A helical surface that mixes exposed hydrocarbon with charged side chains poses a chemical dilemma: a binder gains by covering the former but pays for stripping water from the latter. The site considered here, on a BRO family protein, presented this problem to a nanobody. All structures and outcomes were computed, and none was measured.

Target sequence: MRLVENETFGTLEIDFYVDENRNIYVTIEQLAAGFGYKSRNSIDVMMNRQHYLRENKFSVPYSLSGTDGKQYETRLFNKRGIYEIGMLSRTKQGKTFRNWLYDYIEELEQENFEFRLQRALEKPERQDLTDIIQEKGLSPHYYKHYTDLLFKSVTGMNAKQLKDQRGEASTALDLLTAEEMEHYRQYERVAISLIDLQWPYEDVKTVLRKEVDANADNIG

Starting nanobody: QVQLVESGGGSAQPGGSLRLSCAVSGSGIFPLVMGWFRQAPGKQRELVARIILGGVVINYADSVKGRFTISRDNGWNTVYLQSNSLKPEDSAVYYCNVLVYPIRTGSLGDYWGQGTQVTVSS

Backbone model:
């Protein structure tokens, strides 16, 4: 858990913390002040009545080091926990604070996702599909799944179909044209980046599909 | 909610140009794949151009390669199709298509614009 941002709501400073999974948290003390309570005690009472708020889905205990070197106990609430506290709160200040806090958390989530994606896309070109599958603890069976996906994204055919249509070679890669090989390497880079972000196979497949369902009219 | 706003369609003479735009808006989303499809009367909708992950992969239909250019803005909110050397065969309704990642929870979302008419005089 690390302090990553500080922002102001009126005269109140809010510290934002992030965990290893990039979940964003706010302290119980600052949350209480933002809702207009005198102290964290009002939220402690809520938790005593609604025990589920202590579950890791909503909040976690945390120890902060003060500038004096002393440890003091607090609790960090994630976005789900903040929403639940907002539903239980009836203060006038709480509506404005909750809306501001949600908007700012969404901004931080957007920036966090964009940063992670940019870092994944900048991975060295020498990292190959086998390496990332092994690094992420996926079954070796996924190598065939992803390579067939890549061939299909580039040619419309999997490896077996390529061999059936274009003849036998040592590998299906030997059957690609120079242009197809270039596209294969580009799609492979996309797949490696998304696997690095721990995306499931079906979502990687959706990104790499050569055709989009033309029968769906989703107007947002 | 995700919204797509298309612009830039209209009429052109053969050899002319049009620039199509599609602006994507919505809270807590990220446009992963952006592109253009087109549909002429009596034909199936076909891919024209697609940009994946901001340009890591760009696809063009063979019929437009070398004449059309797909691009996006730095904010990943708008995709463009610069359509040069237009031919009567390019006349169709052009649809923006976006595959959206929900940054919070949820499934990938596939969204379509309402379409904009491109007409190239014969």
């Amino acid at each position: 858990m690390r302090l990553v941002e500080n922002e102001t709501f009126g005269t109140l400073e809010i510290d934002f913390y992030v965990d290893e999974n990039r979940n964003i948290y706010v302290t119980i003390e600052q949350l209480a002040a933002g809702f207009g309570y005198k102290s964290r005690n009002s939220i402690d009472v809520m938790m005593n009545r609604q025990h589920y708020l202590r579950e890791n889905k909503f909040s976690v205990p945390y120890s902060l080091s003060g500038t004096d070197g002393k440890q003091y106990e607090t609790r960090l609430f994630n976005k789900r926990g903040i929403y639940e506290i907002g539903m239980l709160s009836r203060t006038k200040q709480g509506k404005t604070f909750r809306n501001w806090l949600y908007d700012y958390i969404e901004e931080l989530e957007q920036e966090n996702f964009e940063f992670r994606l940019q870092r994944a896309l900048e991975k060295p070109e020498r990292q190959d599909l086998t390496d990332i599958i092994q690094e992420k603890g996926l079954s070796p069976h996924y190598y065939k799944h992803y390579t067939d996906l890549l061939f299909k994204s580039v040619t419309g055919m999997n490896a077996k179909q390529l061999k059936d249509q274009r003849g036998e070679a040592s590998t299906a890669l030997d059957l690609l044209t120079a242009e197809e090989m270039e596209h294969y390497r580009q799609y492979e880079r996309v797949a490696i980046s998304l696997i690095d972000l721990q995306w499931p196979y079906e979502d990687v497949k959706t990104v790499l599909r050569k055709e989009v369902d033309a029968n769906a009219d989703n107007i947002g | 909610q995700v919204q797509l706003v298309e612009s830039g369609g209209g009429s052109a003479q053969p050899g002319g140009s049009l620039r199509l735009s599609c602006a994507v808006s919505g809270s807590g989303i990220f446009p992963l794949v952006m592109g253009w499809f087109r549909q002429a009367p009596g034909k199936q909708r076909e891919l024209v151009a697609r940009i994946i992950l901001g340009g890591v992969v760009i696809n063009y239909a063979d019929s437009v390669k070398g004449r059309f250019t797909i691009s996006r803005d730095n904010g990943w909110n708008t995709v463009y199709l610069q359509s040069n050397s237009l031919k009567p065969e390019d006349s169709a309704v052009y649809y923006c298509n976006v595959l959206v990642y929900p940054i919070r929870t949820g499934s990938l979302g596939d969204y379509w614009g309402q379409g904009t008419q491109v007409t190239v005089s014969s």

Numbering is sequential along each chain, without an antibody scheme. Mutations are always in the binder, and the residues they contact belong to the target. Each mutant was compared with the parent sequence, the best design up to that point.

Gly55→Asp altered a CDR2 residue with no lasting target contact. Predicted binding was improved, and the mutant became the parent sequence. The aspartate also found no partner, although binder Val56 now reached target Leu121, so the effect may have been indirect.

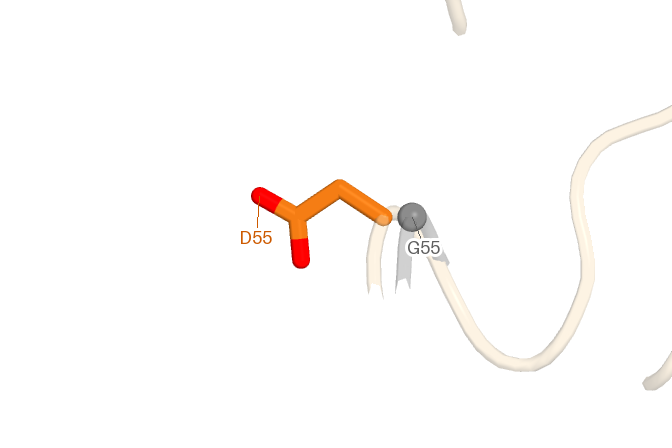
Gly55→Asp, with the old residue in gray and the new in orange; target residues, elsewhere blue, are too distant to appear. Here and below, any dashes link polar atoms that lie close in one sampled model; the text goes by what most predictions agree on, which may be fewer bonds.

Asp55→Gly + Ile103→Pro reversed that change and replaced a CDR3 isoleucine lying against Glu109 and Gln110. This was a better predicted binder and was carried forward. Neither new residue held a steady contact. As the only remaining difference from the start, the proline appeared helpful, perhaps by stiffening the loop.

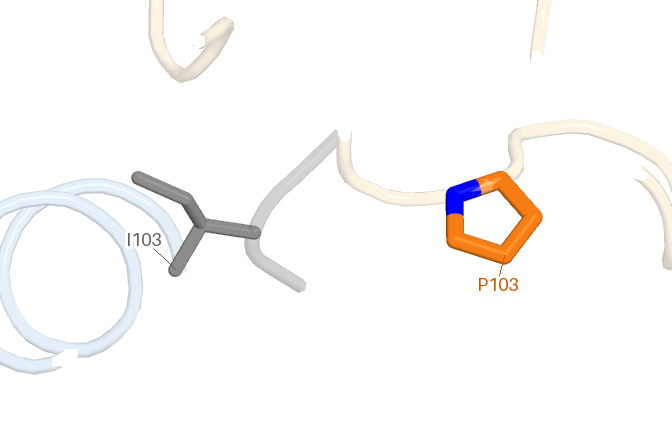
Ile103→Pro, with the old binder laid onto the new pose and no target residue within range.

In Ile52→Leu + Val56→Thr + Asn59→Ile + Leu108→Ile, the original residues had touched, respectively, Val190; Arg189 and Val190; Tyr187; and Trp199, Asp203 and Thr206. Predicted binding was weaker. The pose shifted, Ile59 could not keep the hydrogen bond to Tyr187, and Ile108 lost Thr206. New backbone hydrogen bonds apparently did not compensate.

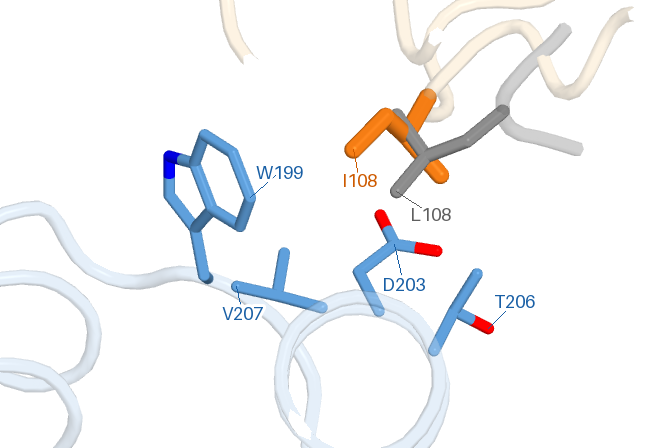
Leu108→Ile beside target Trp199, Asp203, Thr206 and Val207.

Leu53→Lys + Leu108→Trp replaced one leucine resting on Leu117 and Val190 and another on Trp199, Asp203 and Thr206. The mutant was far inferior by the score. Although the tryptophan added Val207 and a hydrogen bond to Asp203, the lysine only grazed Gln118 and Leu121. A charge probably suited the nonpolar patch poorly, but the bulky indole may also have contributed.

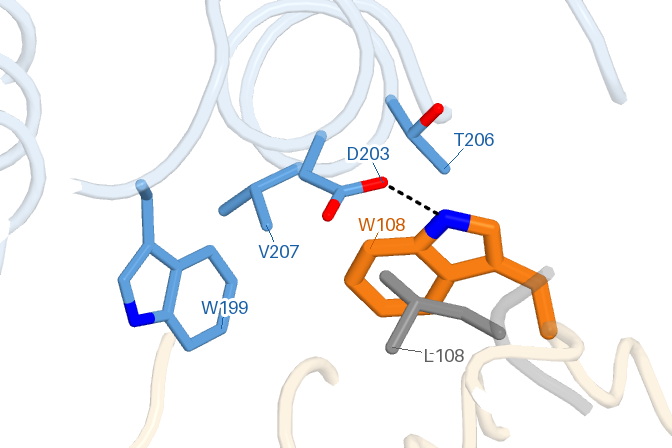
Leu108→Trp with target Trp199, Asp203, Thr206 and Val207.

Thr105→Ser removed a methyl group from a CDR3 residue without a steady partner. It was predicted to be harmless, but was not retained. The serine likewise stayed clear of the target.

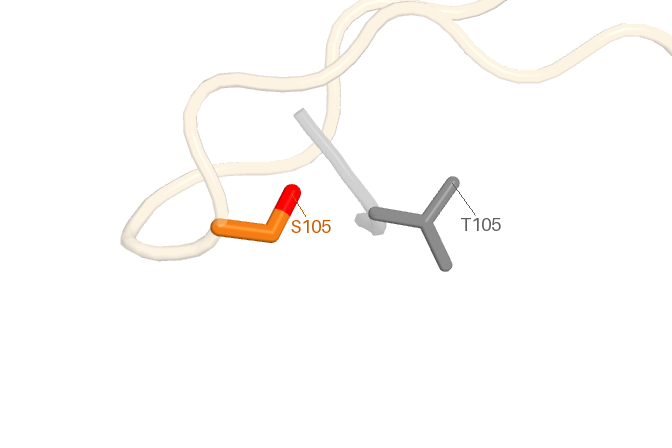
Thr105→Ser, with the old binder superposed on the new pose and no target residue nearby.

Of the residues replaced in Gly55→Asp + Val100→Gly + Pro102→Val + Ser107→Glu, only the proline had brushed the target, at Gln110. Predicted binding was essentially unchanged, and the parent sequence stood. None of the replacements engaged the target, which may explain the tolerance.

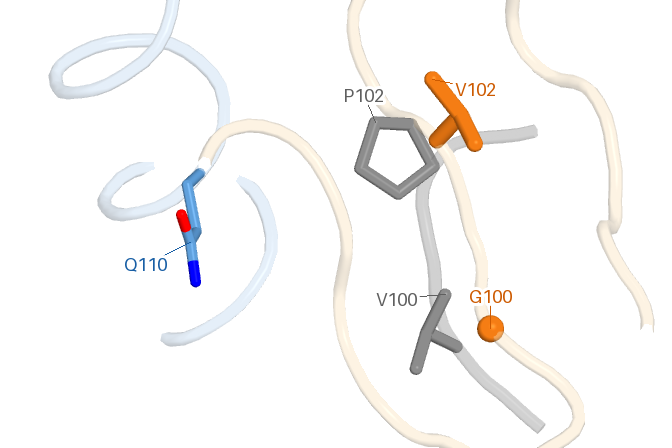
Pro102→Val and Val100→Gly, shown with target Gln110.

Gly28→Arg + Arg50→His changed a CDR1 glycine skimming Gln110 and a CDR2 arginine loosely touching Tyr187, Val207, Leu208 and Lys210. The mutant was comparable by the score and was set aside. Arg28 formed salt bridges with Glu106 and Glu107, while His50 met Glu211. Exposed ion pairs often barely repay their desolvation, though the two mutations might also have offset each other.

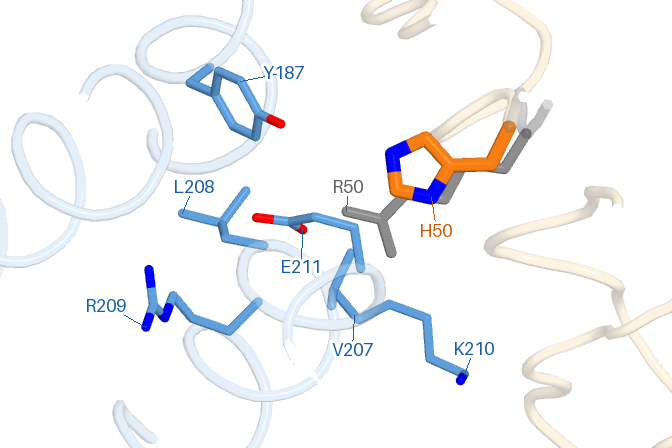
Arg50→His near target Tyr187, Lys210 and Glu211.

Gly28→Thr + Arg50→Lys + Leu53→Gln + Asn59→Asp altered the same two light contacts, the leucine on Leu117 and Val190, and the asparagine bonded to Tyr187. Predicted binding stayed about level, and the parent sequence was kept. In a shifted pose, Gln53 moved to Gln118, Lys50 bonded to the target backbone, and Asp59 retained Tyr187 while pairing with Lys210. These polar gains may have balanced lost packing on target Phe113 and Leu117.

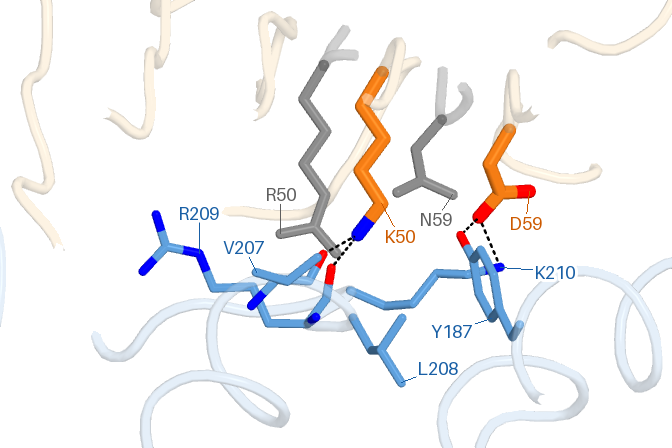
Arg50→Lys and Asn59→Asp with target Tyr187, Val207, Arg209 and Lys210.

Ile29→Val + Ile52→Thr + Leu53→Arg + Val57→Ile affected a faint contact with Gln110 and three CDR2 residues that together covered Leu117, Gln186, Tyr187 and Val190. Predicted binding was greatly reduced, and the complex could not be modelled reliably. Introducing a hydroxyl and a charge around target Val190 was a plausible cause.

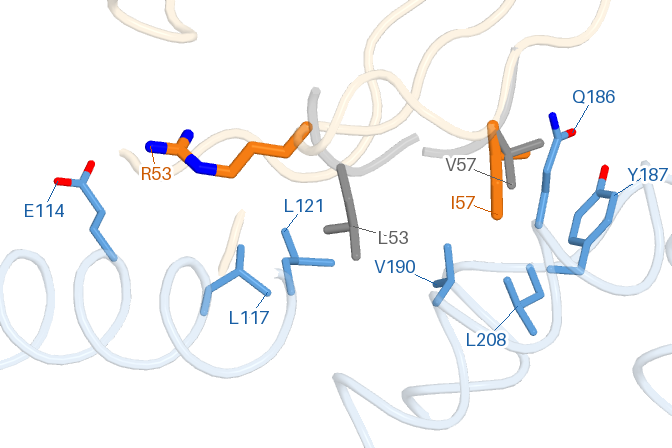
Val57→Ile and Leu53→Arg laid onto the earlier pose, near target Leu117, Tyr187 and Val190.

Phe30→Trp + Leu32→Met + Val56→Ile + Tyr101→Leu replaced the valine on Arg189 and Val190 along with three residues surrounding target Phe113. Of these, Phe30 also covered Glu114 and Leu117, and the other two touched Trp199. The result was a much poorer predicted binder. The pose moved, Trp30 lay instead on Glu109 and Gln110, and both Met32 and Leu101 lost Trp199, suggesting that the aromatic patch required matching shape as well as hydrophobicity.

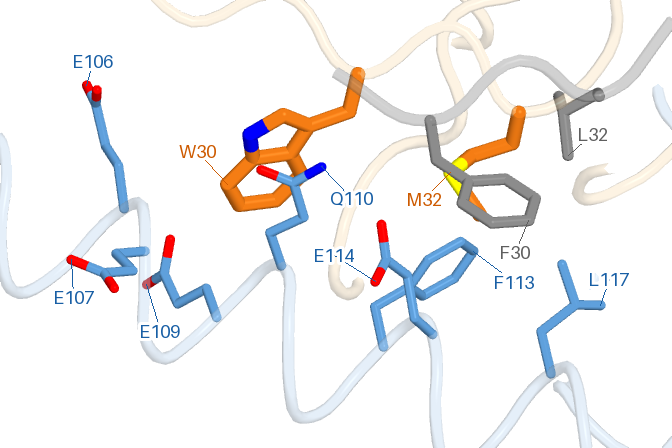
Phe30→Trp and Leu32→Met along target Glu109, Gln110, Phe113 and Leu117.

In Gly28→Asp + Ile29→Pro + Leu99→Ile + Tyr101→His, the first two residues had grazed Gln110, the leucine had covered Thr206 and Val207, and the tyrosine Phe113 and Trp199. The combination was predicted to be harmful. Asp28 and Pro29 made no steady contact, Ile99 lost Val207, and His101 kept both partners with a smaller, more polar ring. Poorer nonpolar burial may have been responsible.

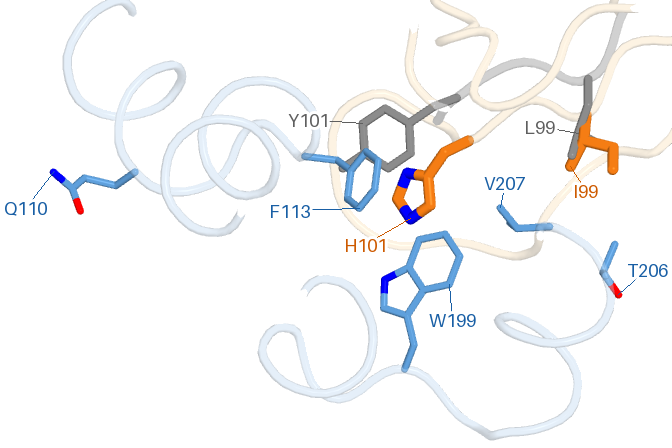
Tyr101→His and Leu99→Ile with target Phe113, Trp199, Thr206 and Val207.

Phe30→Trp + Ile52→Leu + Leu53→Phe + Leu108→Thr spanned contacts from Phe113 and Leu117 through Val190 to Trp199. Predicted binding was much weaker. In the altered pose, Phe53 spread onto Leu121, Leu194 and Val207, but Trp30 lost Leu117, Leu52 left Val190, and Thr108 merely brushed Asp203. Wider packing at one position apparently could not repay the losses elsewhere.

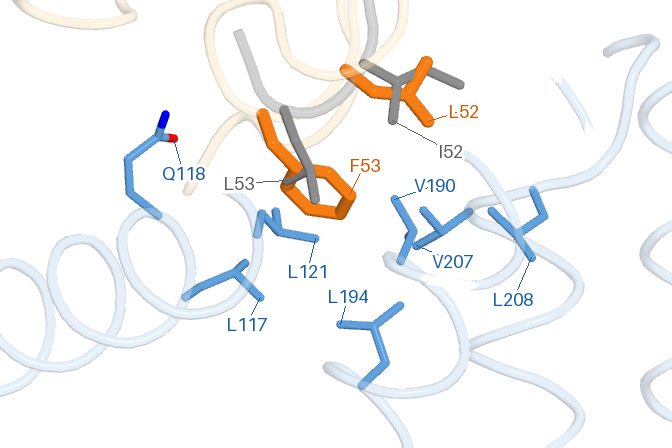
Leu53→Phe and Ile52→Leu among target Leu117, Leu121, Val190, Leu194 and Val207.

Ile29→His + Leu32→Tyr exchanged a residue at the edge of Gln110 and the leucine against Phe113 and Trp199. A large reduction in predicted binding followed. Both replacements kept the same partners, so the contacts did not explain it; a tyrosine might have fitted awkwardly against the two rings.

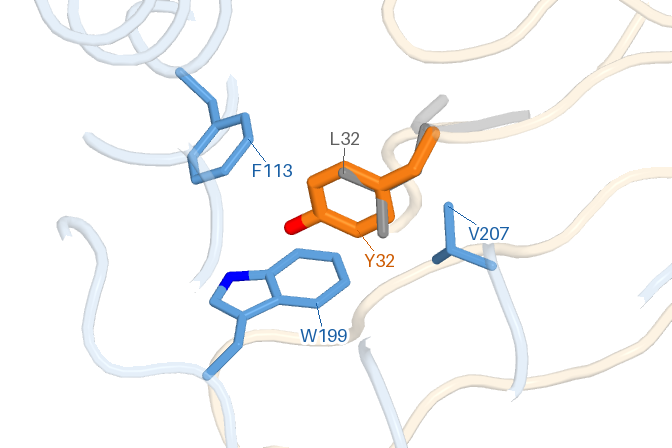
Leu32→Tyr beside target Phe113, Trp199 and Val207.

Ile29→Asn + Leu32→Ile + Val56→Trp + Val57→Trp changed those positions again, together with the valines on Arg189 and Val190 and on Gln186 and Tyr187. This mutant was inferior by the score. The tryptophans made broad contacts, but the pose shifted, binder residues 30 and 32 lost Phe113, and binder Leu53 lost Val190. The added bulk may have displaced the existing packing.

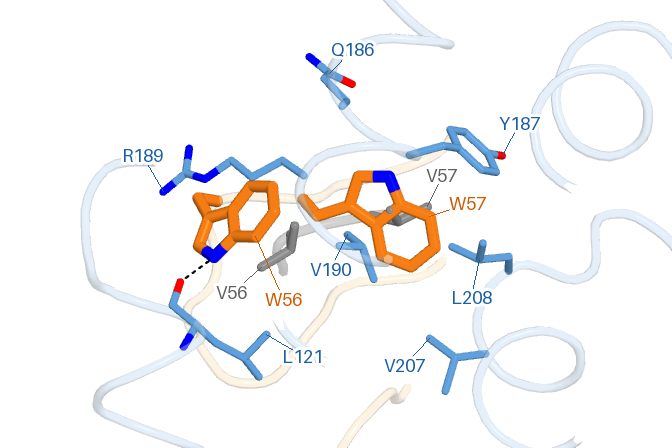
Val56→Trp and Val57→Trp with target Leu121, Tyr187, Arg189 and Val190.

Gly55→Asp + Val56→Ile + Pro102→Arg + Gly109→Ala replaced two glycines without steady partners, the valine on Arg189 and Val190, and the proline near Gln110. Predicted binding was stronger, and all four mutations entered the parent sequence. Only Ile56 touched the target, at Val190. The contacts left the gain unexplained, although altered loop conformations could have contributed.

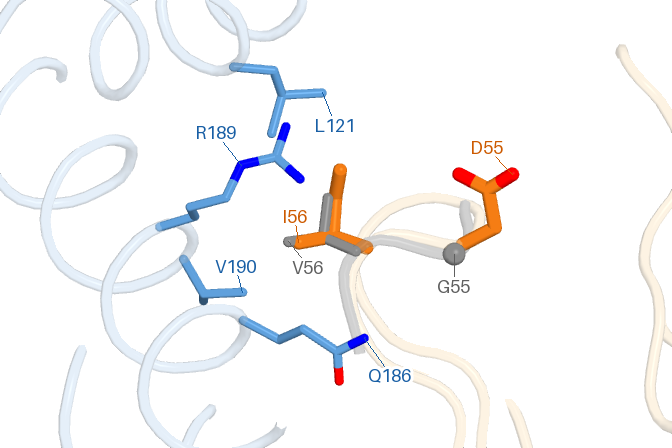
Val56→Ile and Gly55→Asp with target Leu121, Gln186, Arg189 and Val190.

Leu32→Gly + Leu53→Arg + Arg104→His + Leu108→Phe removed two leucines contacting Trp199, a third on Leu117, Leu121 and Val190, and an arginine close to the like charge of Lys79. The set was predicted to be very harmful, and no dependable pose emerged. Loss of the leucine packing probably outweighed any relief of repulsion.

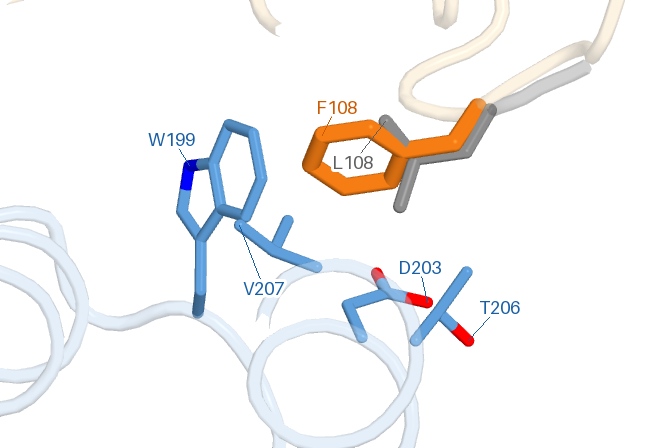
Leu108→Phe laid onto the earlier pose, beside target Trp199, Asp203, Thr206 and Val207.

The best design overall carried Gly55→Asp + Val56→Ile + Pro102→Arg + Ile103→Pro + Gly109→Ala. It was a far better predicted binder than the starting nanobody, with a confidently modelled interface.

Final sequence: QVQLVESGGGSAQPGGSLRLSCAVSGSGIFPLVMGWFRQAPGKQRELVARIILGDIVINYADSVKGRFTISRDNGWNTVYLQSNSLKPEDSAVYYCNVLVYRPRTGSLADYWGQGTQVTVSS

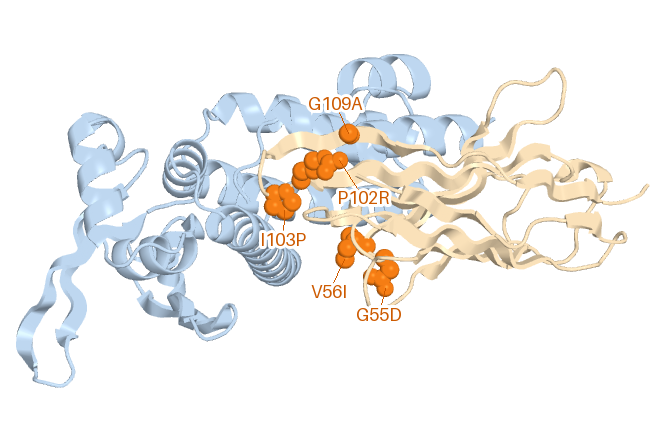
The final complex, with the target in pale blue, the binder in pale orange and side chains differing from the start as orange spheres.

The predictions favored a closely fitted hydrophobic core: binder Phe30, Leu32 and Tyr101 around target Phe113, the latter two joining Leu108 on target Trp199, and binder Leu99 on Thr206 and Val207. In CDR2 they favored moderate aliphatic side chains, with Leu53 on Leu117 and Val190, Ile56 on Val190, and Val57 on Tyr187. Polar contacts completed the interface, notably from binder Ser27 to Glu106, Lys65 to Glu179, and a hydrogen-bonding residue at position 59 to Tyr187.

Predicted gains came from changes around this core, including proline at binder position 103, and extra contacts alone were a poor guide. The changes to avoid were a positive charge at binder position 53, paired tryptophans at 56 and 57, and replacement of Phe30, Leu32, Tyr101 or Leu108, although each was tested only alongside other mutations.